The target is a bacterial plasmid stabilization protein.

Target sequence: MYTIVVSHSAEKDLERLPNAILKRVVIAIDGLASEPRPSGCKKLKGEKEQLYRVRIGDYRIIYMIADKIQVVDIRRIRHRKEVYE

Starting minibinder sequence: MKKYKRKKRKYKRILKKIKRLAKKKLKEEPDSENAVFLRIIIRAAESLLGKMEDYFNSPDVKYIAKQLEKLLRKKAKDLKKFGVDFDLEEELNA

Structure prediction before any mutation:
Amino acid sequence: MYTIVVSHSAEKDLERLPNAILKRVVIAIDGLASEPRPSGCKKLKGEKEQLYRVRIGDYRIIYMIADKIQVVDIRRIRHRKEVYE
Amino acid sequence: MKKYKRKKRKYKRILKKIKRLAKKKLKEEPDSENAVFLRIIIRAAESLLGKMEDYFNSPDVKYIAKQLEKLLRKKAKDLKKFGVDFDLEEELNA
Repeated sequence: MYTIVVSHSAEKDLERLPNAILKRVVIAIDGLASEPRPSGCKKLKGEKEQLYRVRIGDYRIIYMIADKIQVVDIRRIRHRKEVYE
Repeated sequence: MKKYKRKKRKYKRILKKIKRLAKKKLKEEPDSENAVFLRIIIRAAESLLGKMEDYFNSPDVKYIAKQLEKLLRKKAKDLKKFGVDFDLEEELNA
């Protein structure tokens, strides 16, 4: 099981999500503890850090995986219309 | 090695303190905007504490210890943002 940590930026993103999306996002984040690279995840190229994203409706969960210490760090939750690198 | 055995004990102490301080703040402000994040910090501290033996028995212990310290520093900054007075440098040097 990976440890889920949430950045301050991601915490603020979670607060502004619609309730229906928030419930789905929380379930998806919890699932990353068991499977940090679920079907449909994508590694974001061109980043200095090793970032991944998963899609939940019109939103994306952006996160980093540190396998050796078994941590998933949730970095942002952004709407698909927001330009993101 | 004695160096990493002392680090294990120290990091466990720091995580227990982070958990205790987050729980205290949550009791003081259970309905605040920060309550959800304090619960996340508590769960993360519990998860990391449960992994401490595996971390320090790993052949990658040198790398893991460095990553743990980076994570502790990041969480200390987060706690200060939530109004929790926590001096990580003092705890690391204790």

All structures and effects on binding here are computed, and none has been tested experimentally.

## Variant 1: Y4→D

Binder Y4 sits in helix 1 and makes no steady contact with the target. With Y4→D, the predicted grip is about as tight as before, so the starting design remains the running best. The aspartate finds no partner either. A few contacts drop out elsewhere, including binder R43's salt bridge to target D30, at no evident cost.

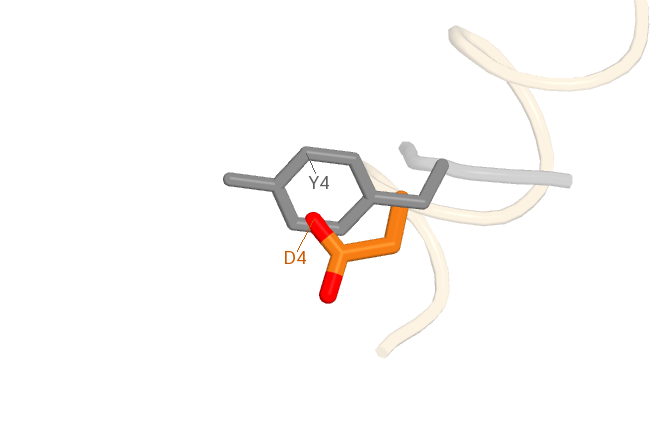
Y4→D, with the old side chain gray and the new one orange; target residues, blue in close-ups, are too distant to appear. These views use one predicted model apiece and draw its polar contacts as dashes; the text goes by what most predictions agree on, which may be fewer bonds.

## Variant 2: I64→Y

In helix 3, binder I64 rests against target I69. I64→Y likely makes a far looser binder. The variant cannot be placed reliably on the target, perhaps because a bulky ring does not fit where isoleucine does.

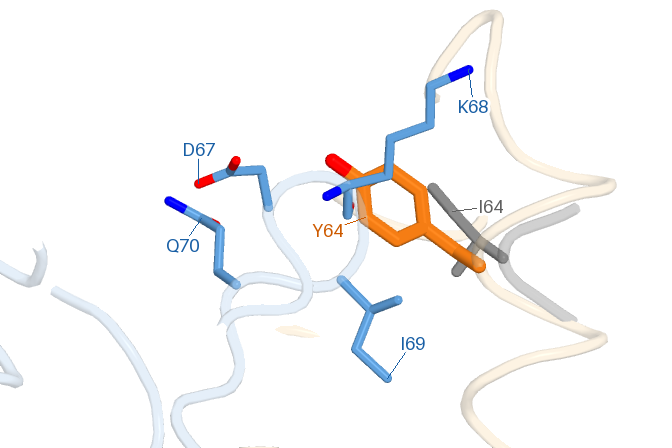
I64→Y laid onto the earlier pose, beside target D67, K68, I69 and Q70.

## Variant 3: K23→E

K23→E reverses a charge in binder helix 1, where the lysine has no lasting target contact. Its predicted effect is to leave binding about as it is. Glutamate also stays clear of the target, and the edit is not kept.

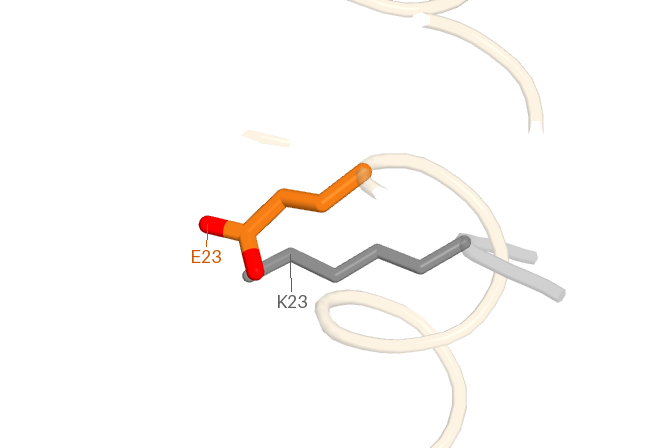
K23→E, with no target residue near enough to draw.

## Variant 4: D60→N

Binder D60, in a loop, lies against target K68 and forms a salt bridge with it. D60→N is computed to reduce affinity. No dependable pose emerges. Asparagine keeps the size but removes the charge, which suggests that the charge matters.

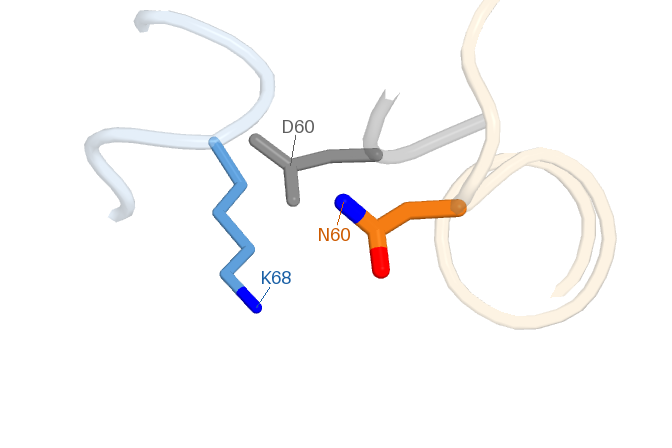
D60→N beside target K68.

## Variant 5: I64→Q and K74→D

Both edits fall in binder helix 3, where I64 touches target I69 and K74 pairs with target D73, close to the target's like-charged R75. This variant is expected to associate far less readily than the running best. Its placement is uncertain. A polar group against target I69 or an acid facing target D73 could each be responsible.

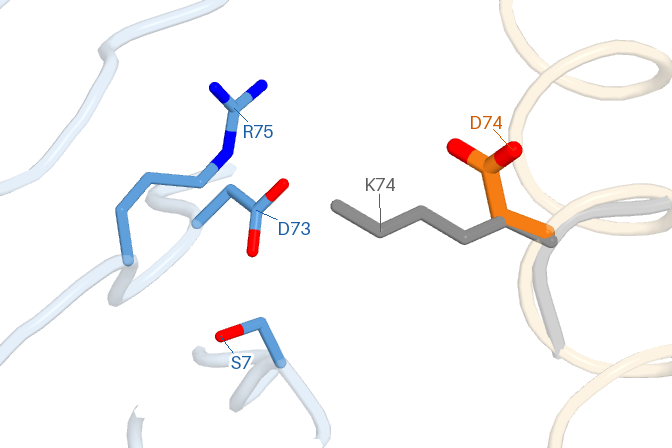
K74→D laid onto the earlier pose, near target S7, D73 and R75.

## Variant 6: L48→E

Binder L48, in helix 2, leans on T3 in a target strand. If you make L48→E, predicted binding drops sharply. The model settles on no convincing complex, plausibly because partly burying a carboxylate costs it the water it favors.

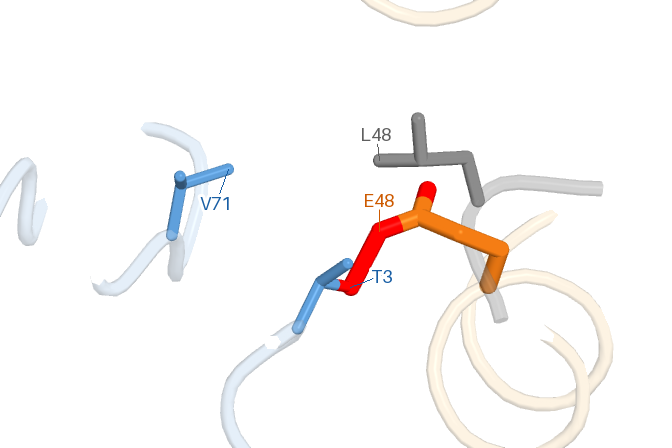
L48→E near target T3 and V71.

## Variant 7: L48→V and K81→N

These edits shorten binder L48, which touches target T3, and binder K81, which reaches from helix 3 to target H8. The modeled grip is looser than before. There is no trustworthy pose to inspect. Either side chain may now fall short of its partner, but the effects cannot be separated.

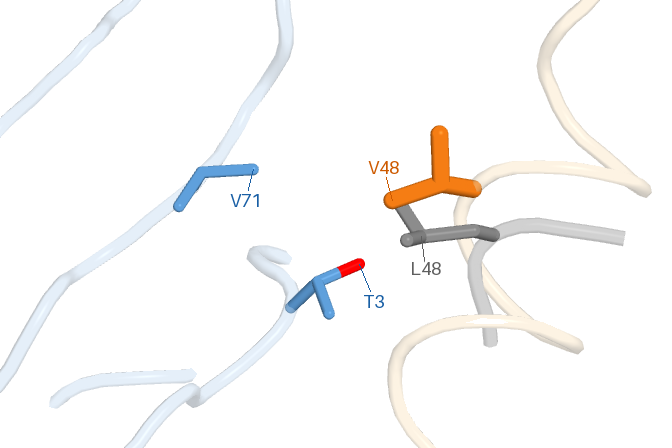
L48→V near target T3 and V71.

## Variant 8: K81→R

Here binder K81, lying against target H8, changes alone. K81→R likely makes a far tighter binder, and it becomes the running best. Arginine keeps the packing, adds a hydrogen bond to target H8 and forms a salt bridge with target E11. Its broad guanidinium group apparently serves both neighbors on the target helix at once.

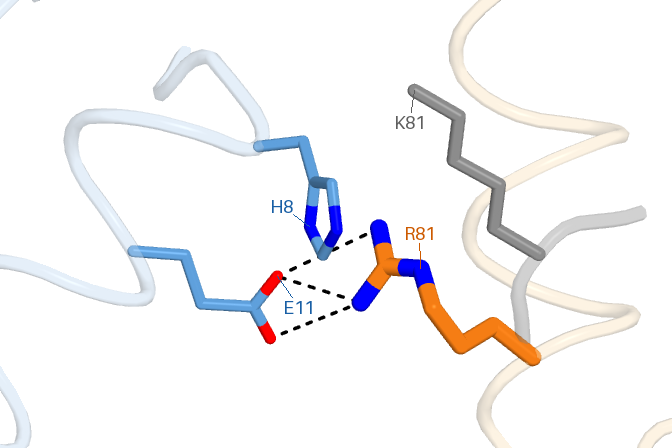
K81→R with target H8 and E11.

## Variant 9: L68→V and R81→L

In binder helix 3, L68 contacts target I69, while R81 engages target H8 and E11. Together, L68→V and R81→L are predicted to weaken binding greatly. Valine only grazes target I69, and leucine still meets target H8 but loses the hydrogen bond and salt bridge. Either loss may contribute, and contacts gained elsewhere do not seem to compensate.

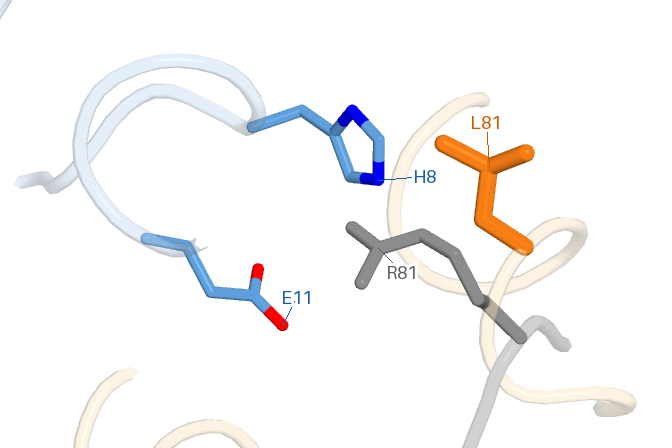
R81→L with target H8 and E11.

## Variant 10: F37→Y

Binder F37, in helix 2, lies across E11, L14 and E15 of a target helix. F37→Y is computed to reduce affinity severely. The bound arrangement is unresolved. Since the only addition is a hydroxyl, there may be no room or bonding partner at the ring's tip.

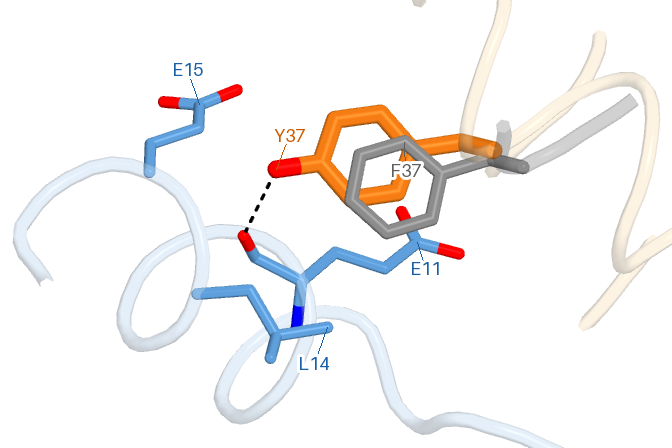
F37→Y with target E11, L14 and E15.

## Variant 11: A44→P

Binder A44, within helix 2, just brushes target T3, I4 and V5. The A44→P variant is expected to associate far less readily than the running best. The contacts do not explain this, since proline brushes the same residues and others appear elsewhere. Proline lacks a backbone NH and probably destabilizes the helix.

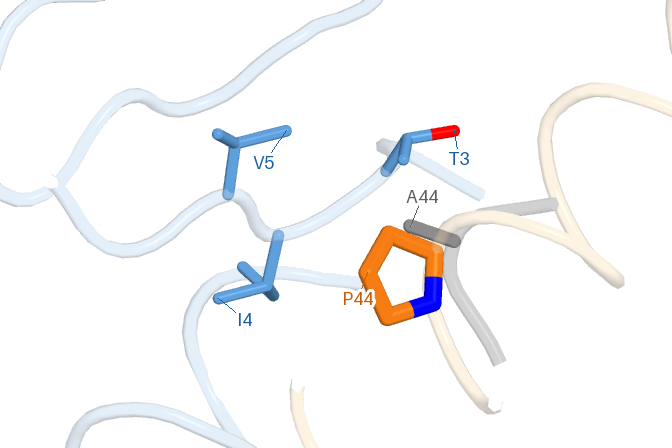
A44→P with target T3, I4 and V5.

## Variant 12: I40→F

Binder I40, also in helix 2, touches target V6. If you make I40→F, predicted binding goes up, and the edit joins K81→R in the running best. The ring reaches target I4 and I29 as well as V6, apparently filling a hydrophobic space between strand and helix.

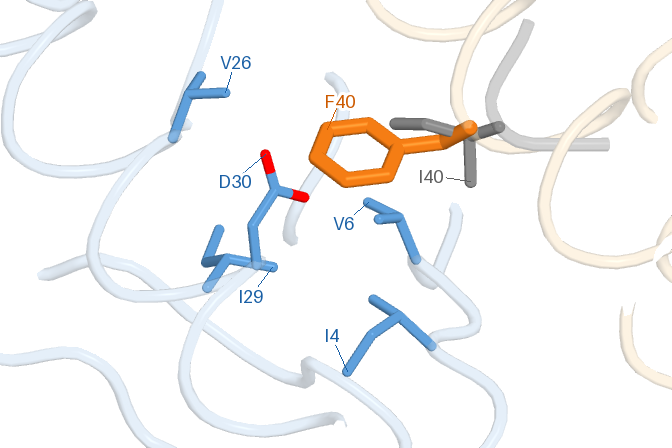
I40→F among target I4, V6, V26, I29 and D30.

## Variant 13: D60→N

Binder D60 still pairs with target K68, now in a design carrying R81 and F40. With D60→N, the modeled grip is far looser than before. Asparagine loses the salt bridge and scarcely reaches the lysine. Both tests of this edit thus point to a need for negative charge here.

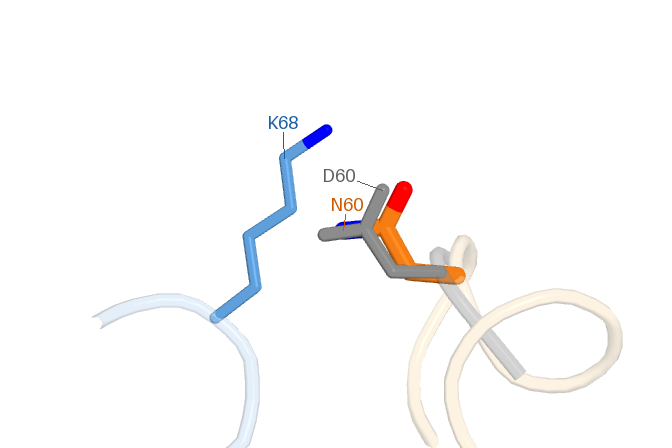
D60→N and target K68.

## Variant 14: F40→I and K75→F

Binder F40 covers target I4, V6 and I29, while binder K75, in helix 3, hydrogen-bonds to the backbone of target V6. F40→I with K75→F likely makes the binder neither tighter nor looser, and neither edit is kept. Isoleucine retreats to target V6, and the new phenylalanine trades the hydrogen bond for contact with target V5. That packing, with gains elsewhere, may offset the loss at position 40.

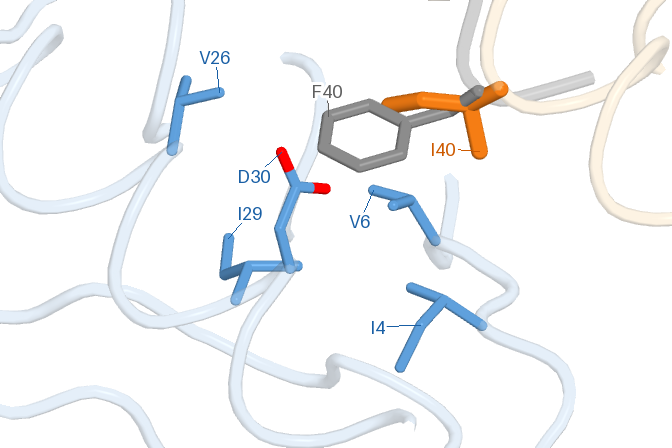
F40→I among target I4, V6, V26, I29 and D30.

## Variant 15: K51→H

Binder K51, in helix 2, hydrogen-bonds to the backbone of target M1. K51→H is predicted to leave binding essentially as is, so lysine stays. Histidine preserves the bond, which may explain the tolerance, and its added contact with target Q70 brings no clear benefit.

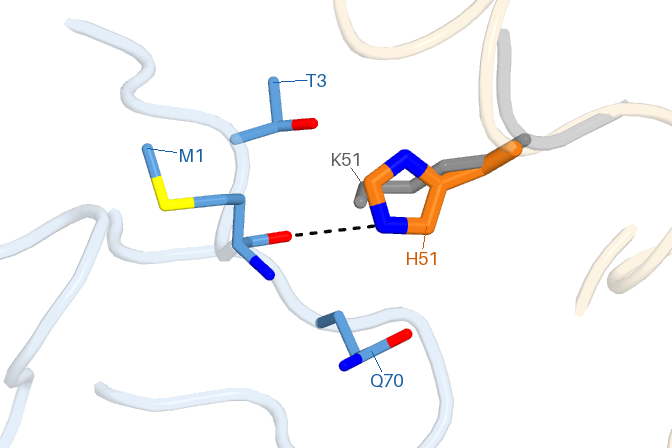
K51→H with target M1, T3 and Q70.

## Variant 16: Y55→K

Binder Y55, in helix 2, sits against target I69 and hydrogen-bonds to its backbone. Y55→K is computed to cause a large loss of affinity. No reliable complex is found. A flexible lysine probably cannot replace both ring and hydroxyl, and nearby target K68 may repel it.

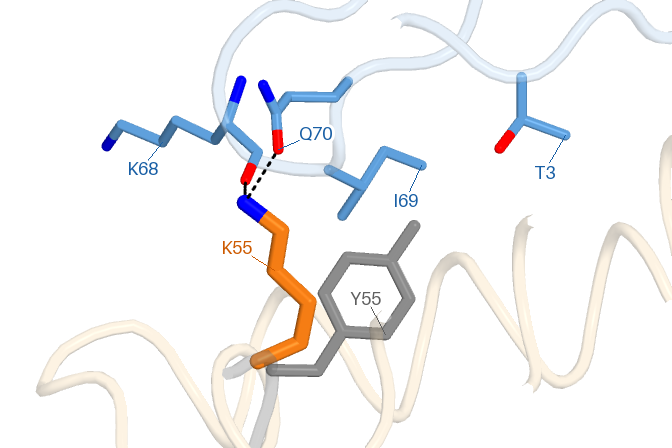
Y55→K with target T3, K68, I69 and Q70.

## Variant 17: V36→L and F82→Y

Binder V36, in helix 2, hardly reaches target V26, and binder F82, in helix 3, rests on target E11. With V36→L and F82→Y, the binder is expected to associate more readily, and both edits enter the running best. Leucine now packs against target V26, while tyrosine keeps its contact with target E11 and adds a hydrogen bond. Either or both could account for the gain.

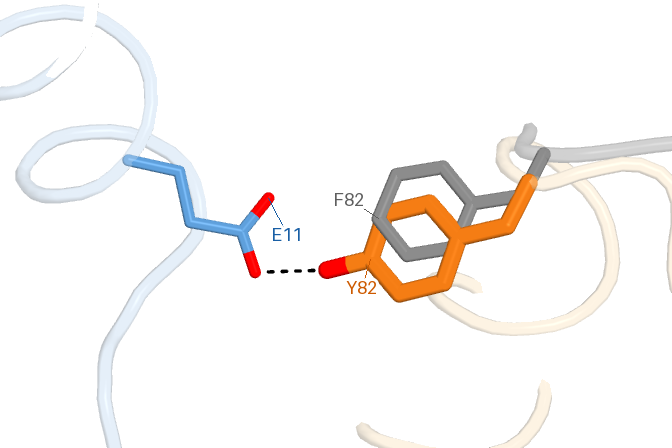
F82→Y beside target E11.

## Variant 18: F37→N

Binder F37 still spans target E11, L14 and E15. If you make F37→N, predicted binding stays roughly put, and phenylalanine is retained. Asparagine touches only target E11 but hydrogen-bonds to it, which may repay the lost packing.

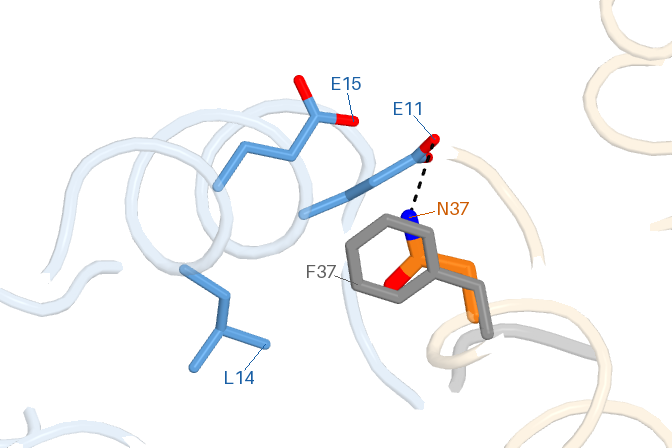
F37→N with target E11, L14 and E15.

## Variant 19: F37→L

F37→L puts a smaller hydrophobic group in place of the binder ring over target E11, L14 and E15. The modeled grip is looser than before. Leucine reaches only target E11, and binder Y82 stops packing on that residue. Leucine seems to give up surface as asparagine does, without a hydrogen bond in return.

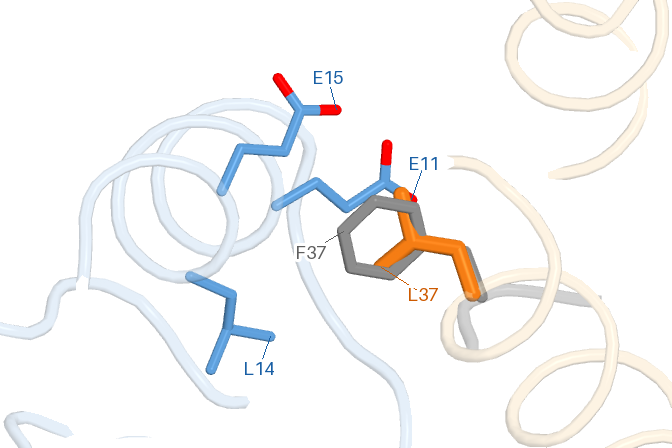
F37→L with target E11, L14 and E15.

## What the target wants

The overall best is variant 17, which carries V36→L, I40→F, K81→R and F82→Y. It has a confidently modeled interface and is predicted to bind far better than the start.

Final sequence: MKKYKRKKRKYKRILKKIKRLAKKKLKEEPDSENALFLRFIIRAAESLLGKMEDYFNSPDVKYIAKQLEKLLRKKAKDLKRYGVDFDLEEELNA

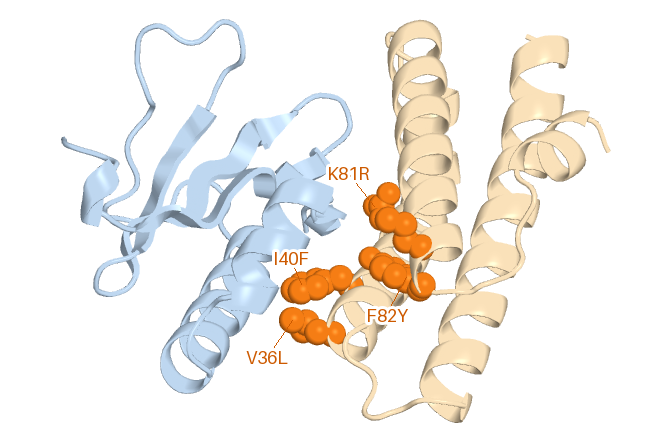
The final complex, with the target pale blue, the binder pale orange and side chains that differ from the start as orange spheres.

The predictions favor an interface built on binder helices 2 and 3, with hydrophobic side chains sized to their sites. An aromatic ring at position 40 suits target I4, V6 and I29, and leucine at 48 suits target T3. Binder Y55, I64 and L68 gather around target I69, although the edit at 68 is never tested alone. Binder L36 against target V26 and binder Y82 bonded to target E11 are favored as a pair.

Among polar contacts, the models prefer aspartate at 60 opposite target K68 and arginine at 81 against target H8. In the final complex that arginine keeps its hydrogen bond, though not its salt bridge to target E11. Position 51 accepts lysine or histidine, both bonding to the backbone of target M1. Position 37 accepts phenylalanine's broad packing or asparagine's hydrogen bond.

The predictions argue against proline at 44, glutamate at 48, lysine at 55, tyrosine at 64, tyrosine or leucine at 37, and removing the charge at 60. The edits tried in helix 1, away from the target, make little predicted difference.